# Antibody Fv designs against a bacterial DUF4288 domain-containing protein

Target sequence: MTWYSASAIFYFEYKDGKQDDYLVWENVYLLEASSVDEARSKAESYARQYEGDSSGTLQLDGRAVTQRYCGLRKLMEARNSICLTEGSLEGAEVTFSKFLVKDRKSLDRLTSGESVEVIYDE

Starting Fv, numbered sequentially along each chain: VH: QVKLQQSGAEFVKAGASVKLSCKTSGYISPNLSIHWVKQSPGQGLEWIGEILPAYSLVNYNQKFKGKATLTVDKSSSTAYMHLNSLTSEDSAVYYCTSMSKSSDSWGQGTTVTVSS VL: DIELTQSPLSLPVSLGDQASISCTSSQSVDDAFGLSTLHWYLQKPGQSPKLLIYTISNRASGVPDRFSGSGSGTDFTLKISRVEAADLGIYFCSQTHLNKVTFGGGTKLEIK

Computed backbone of the complex, before any changes:
Amino acid sequence: MTWYSASAIFYFEYKDGKQDDYLVWENVYLLEASSVDEARSKAESYARQYEGDSSGTLQLDGRAVTQRYCGLRKLMEARNSICLTEGSLEGAEVTFSKFLVKDRKSLDRLTSGESVEVIYDE
Amino acid sequence: QVKLQQSGAEFVKAGASVKLSCKTSGYISPNLSIHWVKQSPGQGLEWIGEILPAYSLVNYNQKFKGKATLTVDKSSSTAYMHLNSLTSEDSAVYYCTSMSKSSDSWGQGTTVTVSS
Amino acid sequence: DIELTQSPLSLPVSLGDQASISCTSSQSVDDAFGLSTLHWYLQKPGQSPKLLIYTISNRASGVPDRFSGSGSGTDFTLKISRVEAADLGIYFCSQTHLNKVTFGGGTKLEIK
């Protein structure tokens, strides 16, 4: 059994058909599996359970939406698997993200959690 | 631990609207969700809906769709609930709360009294 | 949507008694990961509700071990092994299945 992280991509589809932009969520699942194929199947099963419109009550900025699963952007073994096997999560690197930003000001905004344009590379 | 401070009591006429506020402070997780709960006379609790402040994503109880509108002002860290077309059935205590799997924080409640 | 039915609606006790409160759901409360999303809240007089037990049986921080939750399927129970004055108030079960929240009707624990 090996620990995996799965980065699932969702977007929100406006029900009025006017898709001006795409709000995207990247949800990361930590899961245990005996193979990458099992890990993928488990991750997609978890992700698909979040799909839907909550019986017509889900809204984004006052507009009715449906949450859609798009796929896994990344599926990887968690680093430092010995710590996870011993039941400790301390210090484990479960995933990573790679970005490019255009300048120092953008890097500072990213670091502080402010809105910034990036090229999301990995 | 997030802290929630609600606006004061409201005394309004039937047919009017009211906007209740819930100011958040303390530790605010990026995935913070604010729920609104109605407590009717006789002390039943009804979930109204939740808002995820980062995206103004809202999920309503079907019963309150069209009655309640949940919004957030990120600059003031304040969540709002707007109730329209008030009737005596809307007289209740309204709570905002941050519910997580293993912990919670609740505002002190706002009493709304609707007169005919 | 899931309905939660609590019984009894009123539970008079003497201090030191055991107390037992039932919550029955109209359907499964398991989340996407197979965890039951059944929780218990206590609202003391004049106060906001506060989480007592989460995920059937886990005590929230600061909750004494005389409180225990149990159950499976659609039938759940909160037990208090020895009631103290601080335990008086209204108990609610709650579920959080798939982005929807429901509360039971409440059980008032009060002195005989």
């Amino acid at each position: 059994m090996t620990w995996y992280s799965a980065s699932a991509i969702f977007y929100f589809e406006y029900k009025d058909g006017k898709q001006d932009d795409y709000l995207v969520w990247e949800n990361v699942y930590l899961l245990e599996a005996s193979s990458v194929d099992e890990a993928r199947s488990k991750a997609e099963s978890y992700a698909r359970q979040y799909e839907g419109d909550s019986s017509g009550t889900l809204q984004l900025d006052g507009r009715a939406v449906t949450q859609r699963y798009c796929g896994l952007r990344k599926l990887m073994e968690a680093r430092n698997s010995i710590c996870l096997t011993e039941g400790s999560l301390e210090g484990a690197e479960v995933t990573f993200s790679k970005f490019l930003v255009k300048d120092r000001k953008s890097l500072d905004r990213l670091t502080s959690g402010e809105s910034v344009e990036v090229i999301y590379d990995e | 631990q997030v802290k929630l401070q609600q606006s004061g009591a409201e005394f309004v006429k039937a047919g009017a609207s009211v906007k209740l506020s819930c100011k958040t402070s303390g530790y605010i997780s990026p995935n913070l969700s604010i729920h609104w709960v109605k407590q009717s006379p006789g002390q039943g609790l009804e979930w109204i809906g939740e808002i995820l402040p980062a995206y103004s994503l809202v999920n309503y109880n079907q019963k309150f769709k069209g009655k309640a509108t949940l919004t957030v002002d990120k600059s003031s860290s304040t969540a709002y609930m707007h109730l329209n077309s008030l009737t005596s059935e809307d007289s209740a205590v309204y709570y905002c709360t941050s519910m997580s799997k293993s912990s919670d924080s609740w505002g002190q409640g706002t009493t709304v009294t609707v007169s005919s | 949507d899931i309905e939660l039915t609590q019984s009894p609606l009123s539970l008079p006790v003497s201090l030191g008694d055991q107390a037992s409160i039932s919550c029955t759901s109209s359907q499964s409360v398991d989340d996407a990961f197979g965890l039951s999303t059944l929780h218990w809240y206590l609202q003391k007089p004049g106060q906001s509700p506060k989480l007592l037990i989460y995920t059937i049986s886990n005590r929230a921080s600061g909750v004494p071990d005389r409180f225990s939750g149990s159950g499976s399927g659609t039938d759940f129970t909160l037990k208090i092994s020895r009631v103290e004055a601080a335990d008086l108030g209204i108990y609610f079960c709650s579920q959080t299945h798939l982005n929807k929240v429901t509360f039971g009707g409440g059980t008032k624990l009060e002195i005989k």

All structures and binding effects here came from computation, not from measurement.

## 1. Heavy S56G and light K100L

With heavy S56G and light K100L, affinity was estimated to be lower than that of the starting design, which remained the lead. In CDR-H2, glycine kept the serine's backbone hydrogen bond to target D61. In CDR-L3, lysine had hydrogen-bonded to target T57 and the backbone of S54, whereas leucine made no lasting contact. Heavy Y60 also lost its backbone-to-backbone bond with target T57. Losing the lysine's polar contacts was a plausible cause, but the edits were not separated.

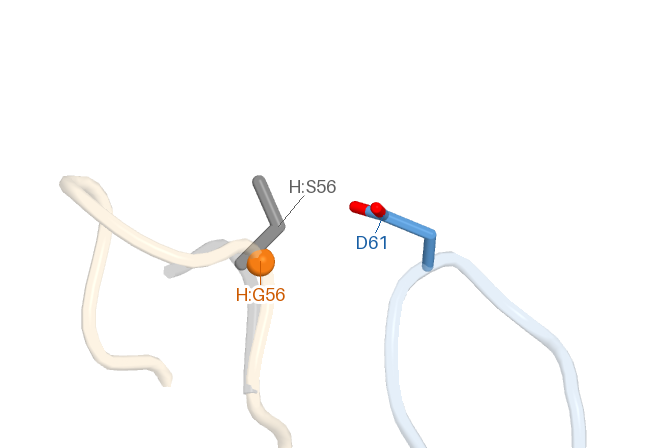
Heavy S56G beside target D61, with the old side chain in gray, the new in orange and target residues in blue. Only one of the repeated predictions is pictured each time, with dashes for its possible hydrogen bonds; the text goes by what most predictions agree on, which may be fewer bonds.

## 2. Heavy L57V and light F33M

After heavy L57V and light F33M, the binder likely bound as before, and neither edit was kept. The CDR-H2 leucine had lain against target F12, W25, L58 and L60, a hydrophobic patch; the shorter valine reached only F12 and W25. In CDR-L1, methionine kept the phenylalanine's contact with target Y46 and added K42. Light L98 gained contact with target Q49, and light K100 another hydrogen bond to S54, so gains may have offset losses.

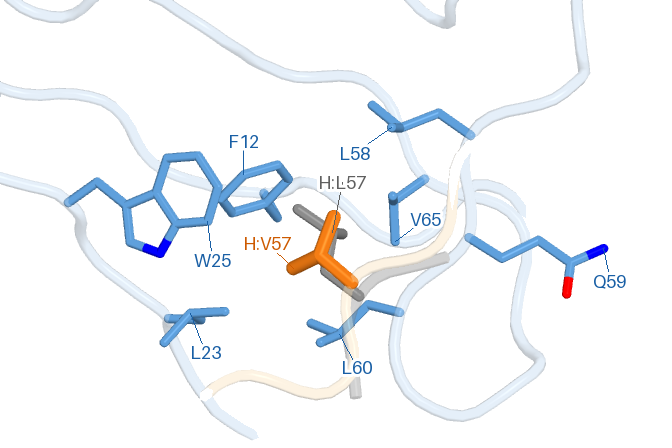
Heavy L57V among target F12, W25, L58 and L60.

## 3. Heavy N59D

Once heavy N59D was made, the predicted interaction was strengthened, and this design became the current lead. Like asparagine, the CDR-H2 aspartate hydrogen-bonded to target S54 and T57 and rested against L58. Light K100 gained a hydrogen bond to target S54, while heavy Y60 lost its backbone-to-backbone bond with T57. A carboxylate may accept bonds from these hydroxyl-bearing residues more strongly, and may help position the lysine that shares them.

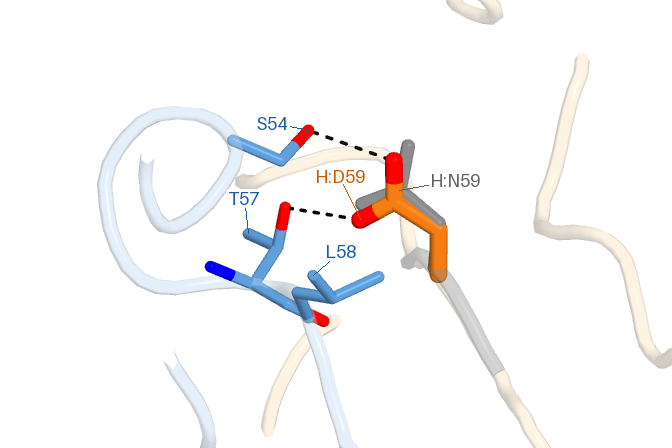
Heavy N59D with target S54, T57 and L58.

## 4. Heavy L52D

The heavy L52D variant's affinity was estimated to be higher than that of the current lead, so it took over, carrying heavy N59D along. Leucine at this CDR-H2 position had leaned on target W25, which aspartate only grazed. No new contact explained the gain, though the leucine's packing was evidently dispensable.

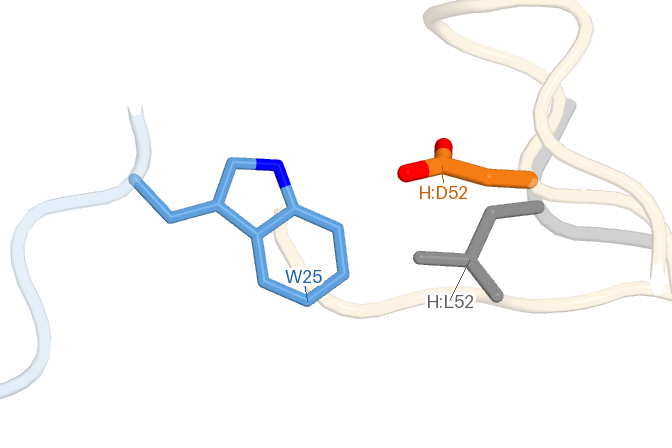
Heavy L52D near target W25.

## 5. Light F33L

After light F33L, the binder likely held the target about as tightly, and phenylalanine stayed. In the current lead its ring touched target Y29 and Y46, while leucine touched only Y46. An aliphatic side chain therefore seemed adequate against this helix.

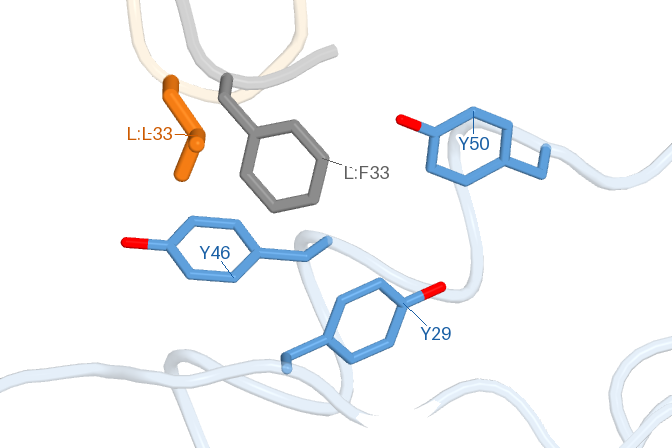
Light F33L with target Y29, Y46 and Y50.

## 6. Heavy V58A and light A32G

Heavy V58A and light A32G together strengthened the modelled interaction, and both entered the current lead. Heavy 58, in CDR-H2, kept its backbone hydrogen bond to target Q59. In CDR-L1, alanine had touched target Y50, whereas glycine merely brushed Y46. Neighbouring light F33 left target Y29 and gained S45 and Q49, suggesting that a more flexible loop settled differently along the helix.

Heavy D59 also gained packing against target T57 as heavy Q62 lost it, and light K100 gave up its bond to the backbone of target S54. This comparison alone could not divide the credit between the edits.

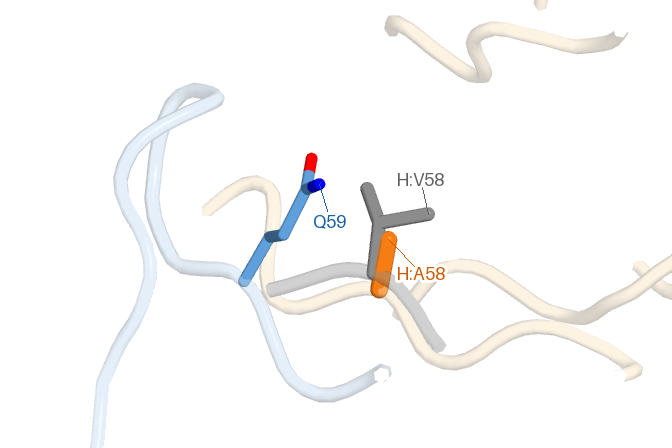
Heavy V58A beside target Q59.

## 7. Light L98V

Affinity with light L98V was estimated to be close to that of the current lead, and the edit was dropped. The CDR-L3 leucine had reached target Y50, but the shorter valine found no stable contact. That hydrophobic contact apparently contributed little.

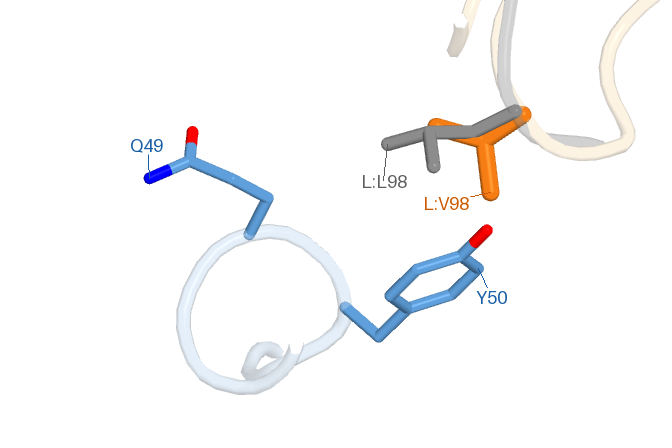
Light L98V near target Q49 and Y50.

## 8. Heavy Y55N

After heavy Y55N, binding was likely much as before, so tyrosine was retained. Both side chains at this CDR-H2 position lay against target L23, and in the variant heavy Q62 regained contact with target T57. The aromatic ring appeared unnecessary.

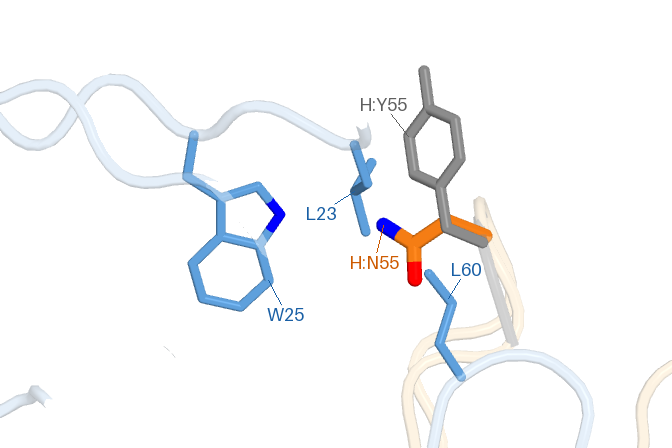
Heavy Y55N with target L23, W25 and L60.

## 9. Light K100V

Once light K100V was made, the predicted interaction was undermined, and the current lead stood. Lysine had hydrogen-bonded to target S54 and T57, while valine, short and nonpolar, scarcely reached S54. Heavy D59 lost its packing against target T57, although heavy Y60 and K65 gained some there. As a single edit, this supported the suspicion from design 1 that the target's polar loop favors a long hydrogen-bond donor here.

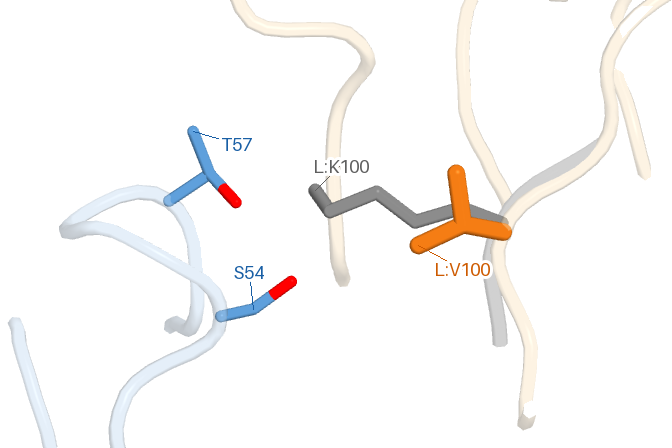
Light K100V with target S54 and T57.

## 10. Heavy S56V and light F33V

The variant with heavy S56V and light F33V was estimated to have lower affinity than the current lead and was set aside. Heavy V56 kept the serine's backbone bond and packing with target D61. Light V33 kept target Y46 and Q49 but lost S45, and light L98 lost target Y50. Thinner coverage of the helix or a branched hydrophobic group beside an aspartate could each have been responsible.

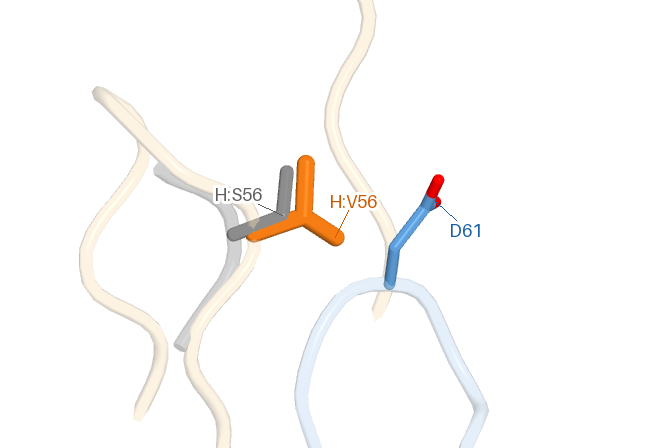
Heavy S56V beside target D61.

## 11. Light F33Y

After light F33Y, the binder likely bound as the current lead did, and the edit was not adopted. Tyrosine preserved the ring's contacts with target S45, Y46 and Q49 and added a hydrogen bond to S45. That bond may only have repaid the cost of taking the polar groups out of water.

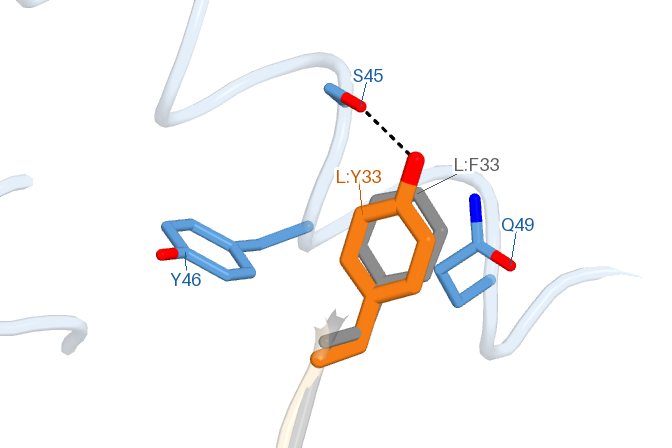
Light F33Y against target S45, Y46 and Q49.

## 12. Heavy A58V

With heavy A58V restoring the original valine, the predicted interaction was preserved, and the current lead kept alanine. The backbone bond to target Q59 persisted. Around target T57, heavy Y60 regained its backbone-to-backbone bond and heavy Q62 its contact, while heavy D59 lost packing. Since undoing heavy V58A made little difference, light A32G probably supplied the gain in design 6.

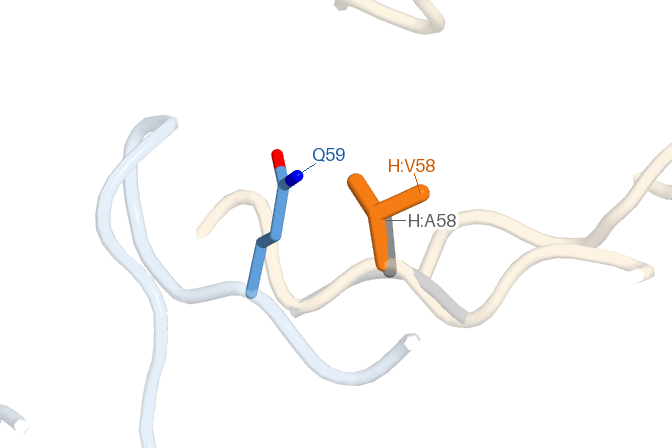
Heavy A58V beside target Q59.

## 13. Heavy S56L and light L35R

Affinity with heavy S56L and light L35R was estimated to fall below that of the current lead, and both were discarded. Heavy L56 retained the serine's contacts with target D61. In CDR-L1, arginine kept the leucine's packing against target Q49 and Y50 and added hydrogen bonds to Q49, including its backbone. Light K100 also regained its bond to the backbone of target S54. These contacts did not explain the loss. Partly burying a charge, or placing leucine beside target D61, may have been costly.

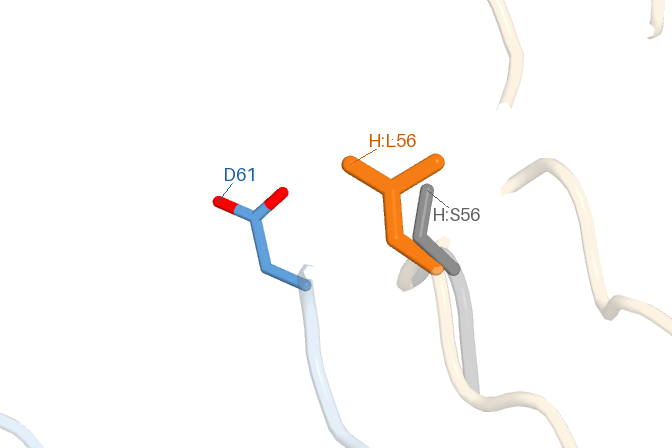
Heavy S56L beside target D61.

## 14. Heavy Y55E

After heavy Y55E, the binder likely bound as before, leaving the current lead unchanged. Glutamate touched target L23, as tyrosine and asparagine had. With aromatic, polar and acidic side chains all tolerated, this contact seemed insensitive to chemistry.

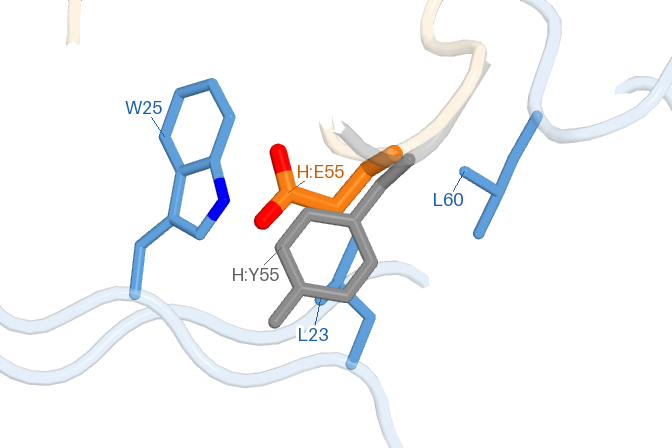
Heavy Y55E with target L23, W25 and L60.

## The final design and what the target favors

Design 6 was the best overall, combining heavy L52D, V58A and N59D with light A32G. It was predicted to bind far better than the starting Fv, with a confidently modelled interface.

Final sequence: VH: QVKLQQSGAEFVKAGASVKLSCKTSGYISPNLSIHWVKQSPGQGLEWIGEIDPAYSLADYNQKFKGKATLTVDKSSSTAYMHLNSLTSEDSAVYYCTSMSKSSDSWGQGTTVTVSS VL: DIELTQSPLSLPVSLGDQASISCTSSQSVDDGFGLSTLHWYLQKPGQSPKLLIYTISNRASGVPDRFSGSGSGTDFTLKISRVEAADLGIYFCSQTHLNKVTFGGGTKLEIK

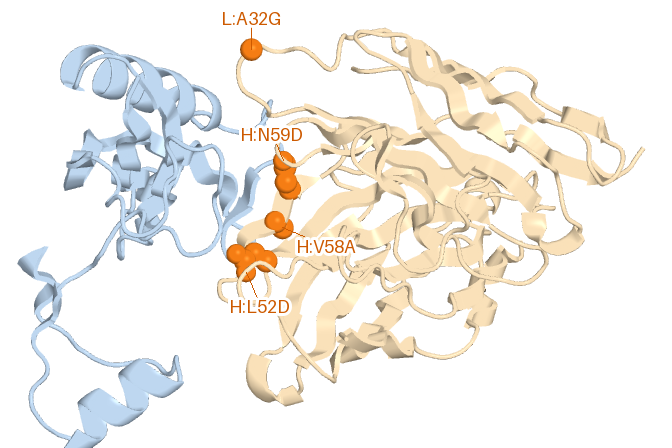
The final complex, with the target in pale blue, the binder in pale orange and side chains that differ from the start as orange spheres.

The predictions favored a CDR-H2 running along the target, with backbone hydrogen bonds from heavy 56 to target D61 and from heavy 58 to Q59. Framework residues heavy Y60 and K65 extended the bonding to target T57 and G56. Heavy L57 covered the hydrophobic patch of target F12, W25, L58 and L60, and valine was tolerated there in a paired edit. The clearest side-chain preferences lay at target S54 and T57, which favored aspartate at heavy 59 and lysine at light 100. Aspartate was also preferred to leucine at heavy 52.

Against the target helix bearing S45, Y46, Q49 and Y50, the predictions favored glycine at light 32 and a sizeable hydrophobic or aromatic residue at light 33. Heavy 55, heavy 58 and light 98 tolerated the substitutions tried.

The predictions argued most directly against an aliphatic residue at light 100. Replacing heavy S56, or introducing light F33V or L35R, also merits caution, although these edits appeared only in pairs. Extra hydrogen bonds to the helix did not bring better predicted binding in either design that made them.